# Side-chain swaps in a minibinder against a bacterial nucleotidyltransferase domain

The target was a bacterial nucleotidyltransferase domain-containing protein.

Target sequence: MLTQSDRQTVAEFTRRLKRTISVRDVRVFGSRARGNAAPDSGLDVFVVLESCTPELRQRINDIAWEVGFEDDKIISPLVATVDQLERGPFSASPLLLAIEQEGVRL

Starting minibinder: SLDEVLKIIHRLNLAFDYLGRVTNIMETRGPTPKTRRDKAKIIRKIRRLQRELARAIREYMAQ

Backbone model:
Amino acid sequence: MLTQSDRQTVAEFTRRLKRTISVRDVRVFGSRARGNAAPDSGLDVFVVLESCTPELRQRINDIAWEVGFEDDKIISPLVATVDQLERGPFSASPLLLAIEQEGVRL
Amino acid sequence: SLDEVLKIIHRLNLAFDYLGRVTNIMETRGPTPKTRRDKAKIIRKIRRLQRELARAIREYMAQ
């Protein structure tokens, strides 16, 4: 299960994203979502956008760095678009299935 | 799987970016207890991800 500290960090990350980016979904996945995180594991965060540009990817990475540095966490965003989820090779991937099964929305 | 390999590569790229940012702070403003801890933490994460990548590549190539 996510700790309260992790929840607060992801909530702040999500808040900052939504101020400037049209975000469709944000979920925590990976070892922190499963509750078996190693002490130095990061926060894997799945971010779904309507559309994505290199500039939006950079903005997301900048926000992840800023929030993570403030909170002593490493935030690892994985970005996908609605189209990639529906029509791309990722739509059939085991990673997406795992996110759907174990991902935690805040 | 190829999906797992690509995910680990993505996480390594982000981890190296974090290391670069922390190192830059240390070089420009001097090291602090916080930035020393941050650097040690990200180095441990990179080492773990490198081991995970090696394993994921072996598993993918065995298919």

Every structure and binding effect I describe was computed, and none was observed in an experiment.

## 1. R48H

Carrying R48H, the binder was predicted to bind about as well as its parent, the best design so far and here the starting sequence. Arg48, on the binder's second helix, had formed a salt bridge with the target's Asp40 and a hydrogen bond to its backbone. The shorter histidine made no lasting contact, so those links to a target loop apparently contributed little. The parent stayed as it was.

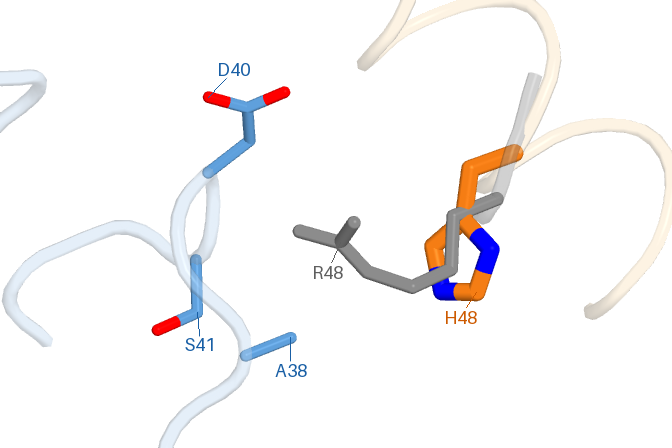
R48H beside target Ala38, Asp40 and Ser41, with the old side chain in gray, the new one in orange and target residues in blue. The close-ups each come from a single predicted structure, whose polar contacts are dashed; a bond that most other predictions lack is treated as absent in the text.

## 2. K34L

Relative to the parent, K34L greatly weakened the predicted association with the target. Lys34, also on the second helix, had rested against target Phe69, hydrogen-bonded to its backbone and paired with target Asp72. Leucine offers neither a charge nor a side-chain donor, which may have been the trouble. This variant could not be placed reliably on the target, though, so I can't say what the leucine did. Lys34 was kept.

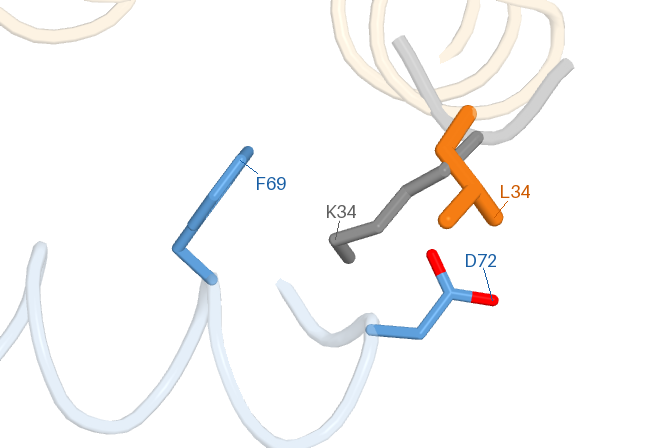
K34L with target Phe69 and Asp72.

## 3. K45Y

K45Y was expected to improve binding by a wide margin. On the second helix, Lys45 had leaned on target Ile74 alone. Tyrosine kept that contact and extended to the target's loop residues Ser41 and Gly42. Glycine leaves the backbone exposed, and a flat ring plausibly covered that surface better than a thin, flexible chain.

Elsewhere, binder Leu14 gained contact with target Asn61 and Pro77, while binder Ile25 lost target Trp65. This variant became the parent.

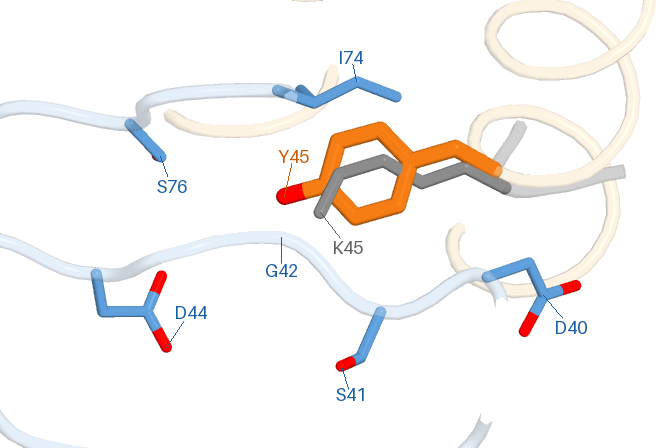
K45Y among target Asp40, Ser41, Gly42, Asp44, Ile74 and Ser76.

## 4. R44H

If I had to sum up the prediction for R44H in a word, it'd be worse. In this parent, Arg44 on the second helix only grazed target Asp40, and histidine did the same. Binder Leu14 also lost its contact with target Asn61. The local contacts explained little, but histidine is mostly uncharged, so I suspect some attraction to the aspartate was lost. Arg44 stayed.

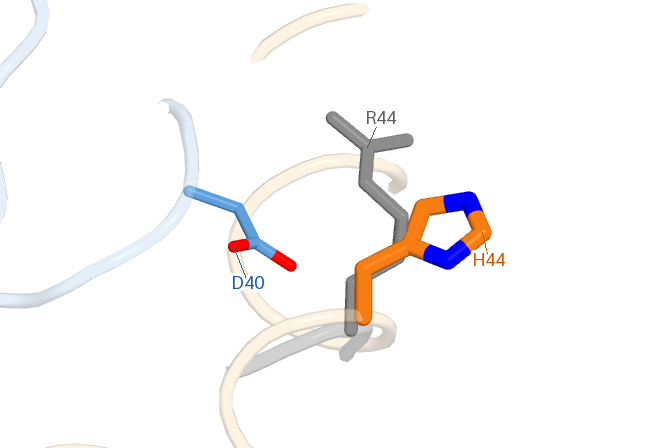
R44H next to target Asp40.

## 5. R21W

Carrying R21W, the binder was severely impaired in predicted binding compared with the parent. Arg21, on the first helix, had formed a salt bridge with target Asp62 while lying against target Trp65. Tryptophan touched the target's Trp65, Glu66 and Phe69, but the bridge was gone, and binder Ile42 came away from target Ile74. My reading is that extra aromatic contact could not pay for the missing charge pair. The swap was dropped.

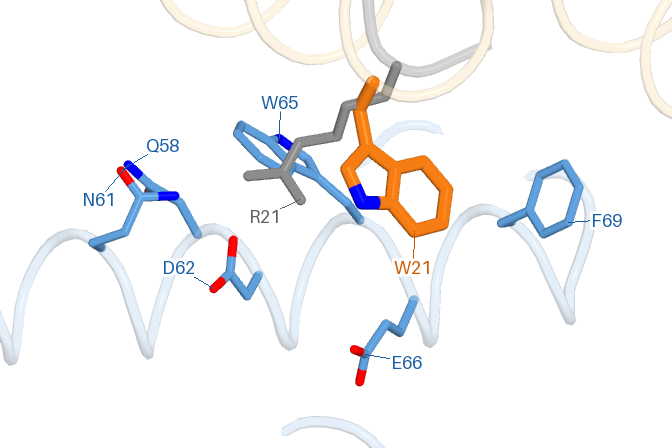
R21W with target residues including Asp62, Trp65, Glu66 and Phe69.

## 6. K41Q

Relative to the parent, K41Q weakened the modelled association. Lys41, on the second helix, had donated a hydrogen bond to the backbone of target Asp72. Glutamine merely brushed the target's Asp72, Lys73 and Ile74. Meanwhile, binder Ile25 regained target Trp65, and binder Leu14 lost target Asn61. The swap seemed to give up a defined interaction without a firm local replacement, and it was not kept.

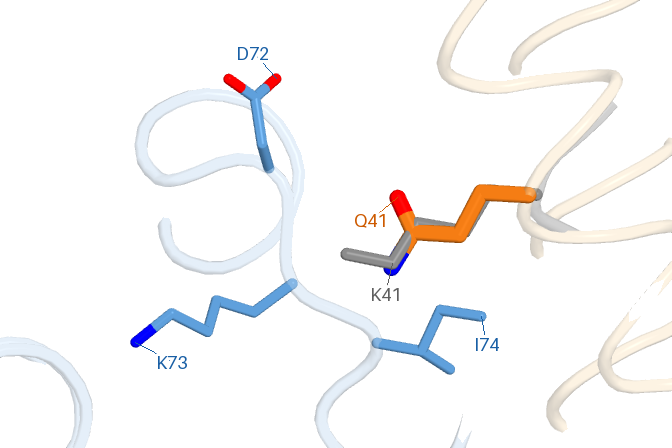
K41Q alongside target Asp72, Lys73 and Ile74.

## 7. R11K

R11K was expected to improve binding. This first-helix position formed a salt bridge with target Asp44 both before and after, and no contact changed elsewhere. Lysine carries the same charge on a shorter side chain with a smaller tip, but the contacts did not explain the gain. The variant became the parent, now holding Lys11 and Tyr45.

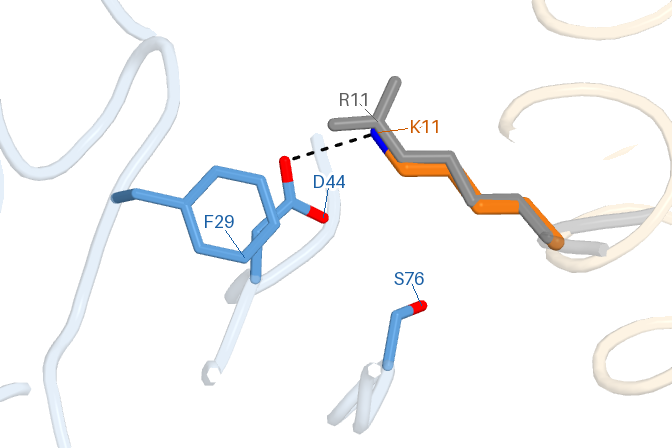
R11K with target Phe29, Asp44 and Ser76.

## 8. R21Y

If I had to sum up R21Y briefly, it'd be far worse in predicted binding. Tyrosine lay against the target's Trp65 and Phe69, but could not reproduce the salt bridge from binder Arg21 to target Asp62. So both tryptophan and tyrosine had reached the neighboring rings and still fared badly, which pointed to the positive charge as the missing ingredient. Arg21 remained.

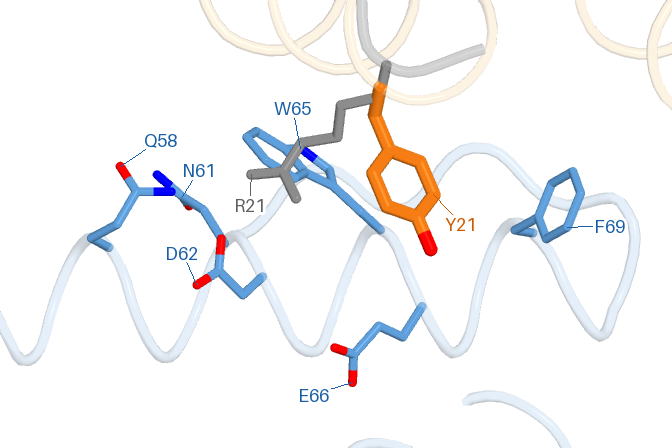
R21Y near target residues including Asp62, Trp65 and Phe69.

## 9. I25F

Carrying I25F, the binder was computed to bind much more weakly than the parent. Isoleucine and phenylalanine both met target Phe69 from the first helix. Farther off, binder Lys41 gained target Ile74, and binder Leu14 lost target Asn61. Those shifts hardly explained so large a penalty, although a bulkier ring may have disturbed how the helix sat. Ile25 was retained.

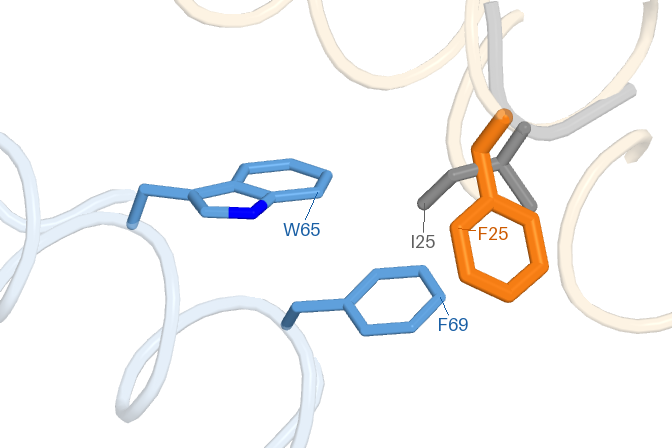
I25F beside target Trp65 and Phe69.

## 10. Y18F

Relative to the parent, Y18F did not appreciably alter the predicted association. Tyr18, on the first helix, had nestled against target Trp65 and Ile74 and hydrogen-bonded to the backbone of target Ile75. Phenylalanine, lacking the hydroxyl, lost that bond, but it kept the ring contacts and added target Ala64. I inferred that the ring did most of the work on this hydrophobic patch. The parent kept tyrosine.

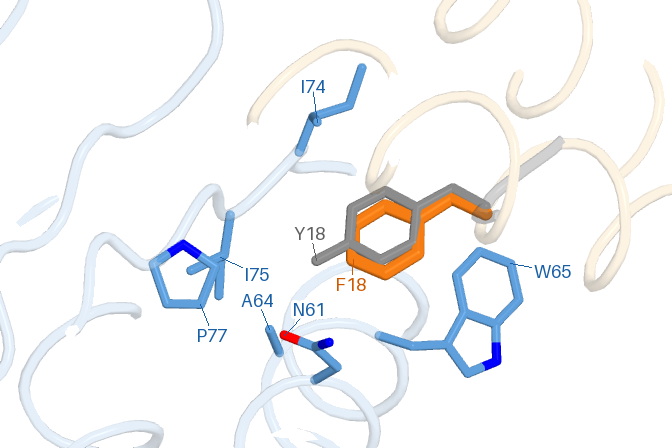
Y18F among target residues including Ala64, Trp65, Ile74 and Ile75.

## 11. R44E

R44E was expected to weaken binding sharply. In the current parent, binder Arg44 sat against target Asp40 in a salt bridge, whereas glutamate found no stable partner. Binder Leu14 also lost target Asn61 and Pro77, though binder Ile25 picked up target Trp65.

Notice the order at this position: positive arginine did best, largely neutral histidine worse, and negative glutamate much worse. That fitted attraction to Asp40 turning into repulsion, and the swap was discarded.

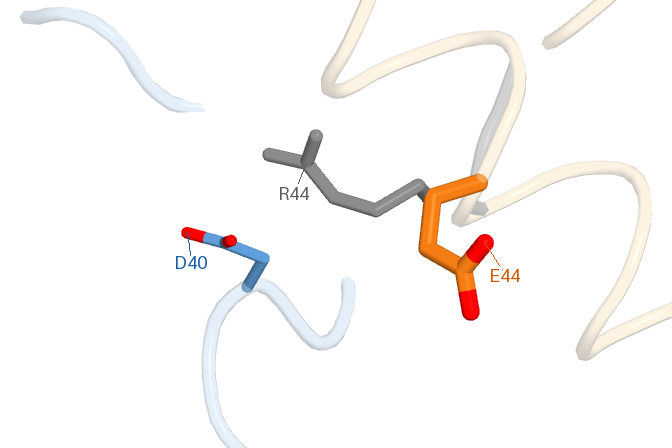
R44E with target Asp40.

## 12. L14A

Summed up briefly, the prediction for L14A was much worse. From the first helix, Leu14 had fitted against the target's Asn61, Ser76 and Pro77, spanning a helix and a strand. Alanine's methyl group held none of them, and the hydrogen bond from binder His10 to the backbone of target Pro77 vanished too. Leucine's bulk probably helped seat this whole stretch, and it stayed.

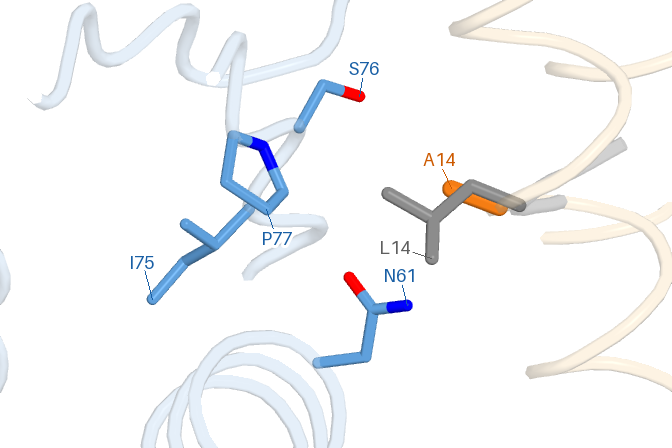
L14A facing target Asn61, Ile75, Ser76 and Pro77.

## 13. L14P

Carrying L14P, the binder was impaired in modelled binding relative to the parent. Proline only skimmed target Ser76, and binder His10 again lost its bond to target Pro77. Proline tends to disrupt helices, yet it cost less than alanine had, a difference the contacts did not clearly explain. The shared problem was probably the loss of leucine's reach, and Leu14 was kept.

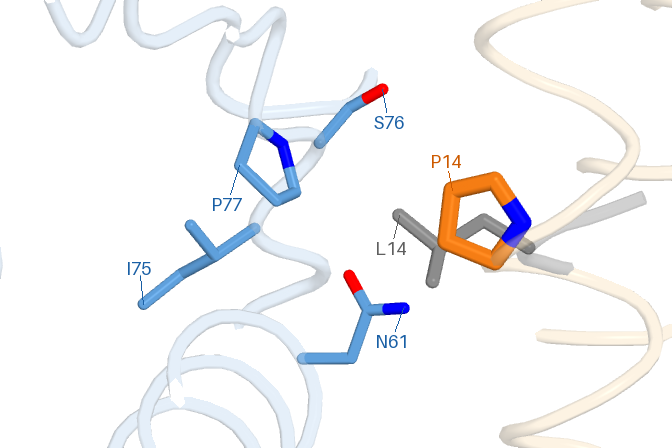
L14P with target Asn61, Ile75, Ser76 and Pro77.

## 14. K41H

Relative to the parent, K41H left the computed association about the same. Binder Lys41's hydrogen bond to the backbone of target Asp72 disappeared, as it had with glutamine. Histidine, however, settled against target Asp40 and Ile74, and binder Lys11 gained contact with target Ser76. These firmer contacts may have made up the loss where glutamine's could not. The parent was unchanged.

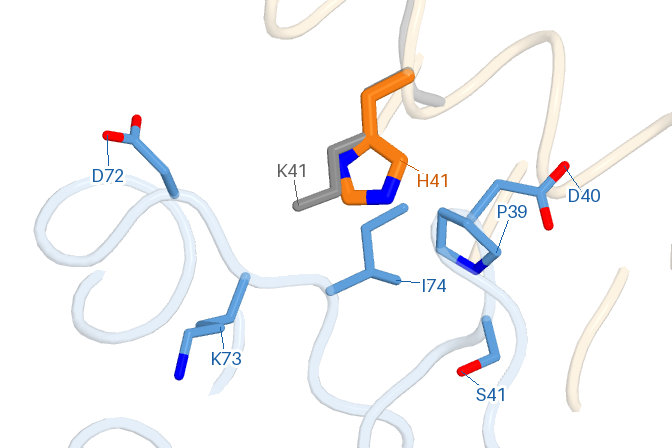
K41H near target residues including Asp40, Asp72 and Ile74.

## 15. K7L and D38R

Together, K7L and D38R were expected to improve binding. On the first helix, Lys7 had touched only target Leu95, while leucine met the target's Phe29, Leu78 and Leu95, a natural hydrophobic match.

On the second helix, Asp38 had touched target Phe69 with its negative charge close to that of target Asp72. Arginine turned that pairing into a salt bridge, kept Phe69, reached target Trp65 and hydrogen-bonded to the backbone of target Lys73.

The neighbors adjusted. Binder Lys41 gained contact with target Asp72 and Ile74, and binder Ile25 lost target Phe69. Binder Lys34 gave up its hydrogen bond to target Phe69 and its bridge to target Asp72. Both swaps made chemical sense, but neither was tried alone, so I can't divide the credit. Both went into the new parent.

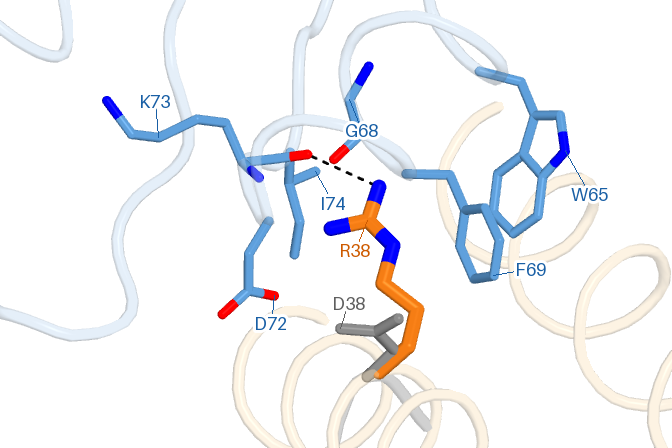
D38R with target residues including Trp65, Phe69, Asp72 and Lys73.

## 16. K11R

If I had to sum up the predicted effect of K11R in a word, it'd be neutral. Restoring arginine preserved the salt bridge with target Asp44. Binder His10 gained target Leu78, binder Leu7 lost target Leu78 and Leu95, and binder Leu14 lost target Asn61. Lysine's earlier advantage thus did not show in this parent, suggesting that it depended on the surrounding sequence. Lys11 stayed.

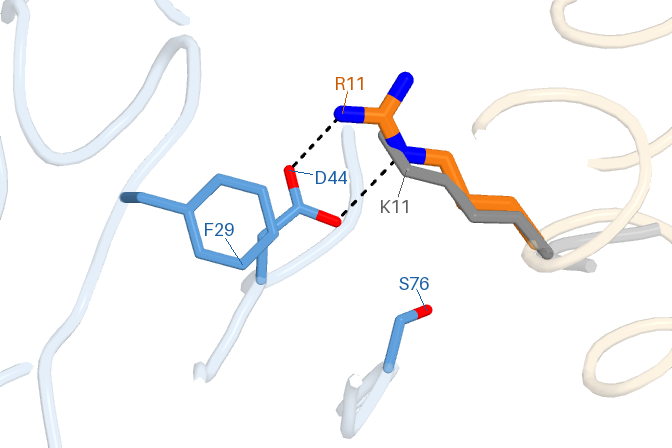
K11R beside target Phe29, Asp44 and Ser76.

## 17. H10M

Carrying H10M, the binder was essentially unchanged from the parent in predicted binding. His10, on the first helix, had hydrogen-bonded to the backbone of target Pro77, whereas methionine lay against target Leu78. Binder Leu14 lost target Pro77, and binder Arg38 lost target Trp65. The new hydrophobic contact may have offset those losses. The swap was not carried forward.

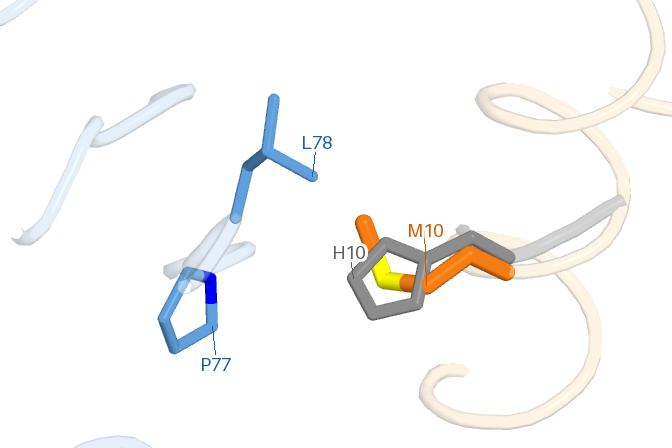
H10M with target Pro77 and Leu78.

## The best design and what the predictions favored

Variant 15 was the best overall. It carried K7L, R11K, D38R and K45Y and was predicted to bind far better than the start, with a confidently modelled interface.

Final sequence: SLDEVLLIIHKLNLAFDYLGRVTNIMETRGPTPKTRRRKAKIIRYIRRLQRELARAIREYMAQ

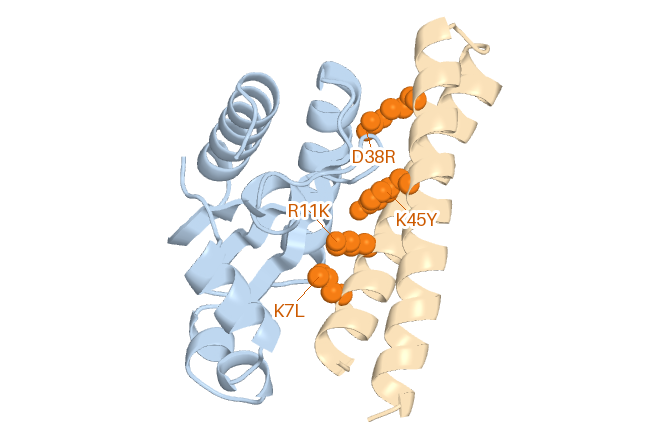
The whole final complex, with the target in pale blue, the binder in pale orange and the side chains that differ from the start as orange spheres.

So what did this target want? On the binder's first helix, the predictions favored leucine at 14 against target Asn61, Ser76 and Pro77, and arginine at 21 against target Asp62 and Trp65. Either tyrosine or phenylalanine served at 18, over target Trp65 and Ile74. A positive residue at 11 paired with target Asp44, and lysine did at least as well as arginine.

On the second helix, they favored tyrosine at 45 over target Ser41, Gly42 and Ile74, and arginine at 44 near target Asp40. They also favored the combination of Arg38, facing target Asp72, with Leu7 on the first helix, facing the hydrophobic patch around target Leu95.

There was room for methionine at binder position 10 and histidine at 41 or 48. The swaps to avoid, by these predictions, were aromatic rings at 21, phenylalanine at 25, alanine or proline at 14, leucine at 34, glutamine at 41, and histidine or especially glutamate at 44.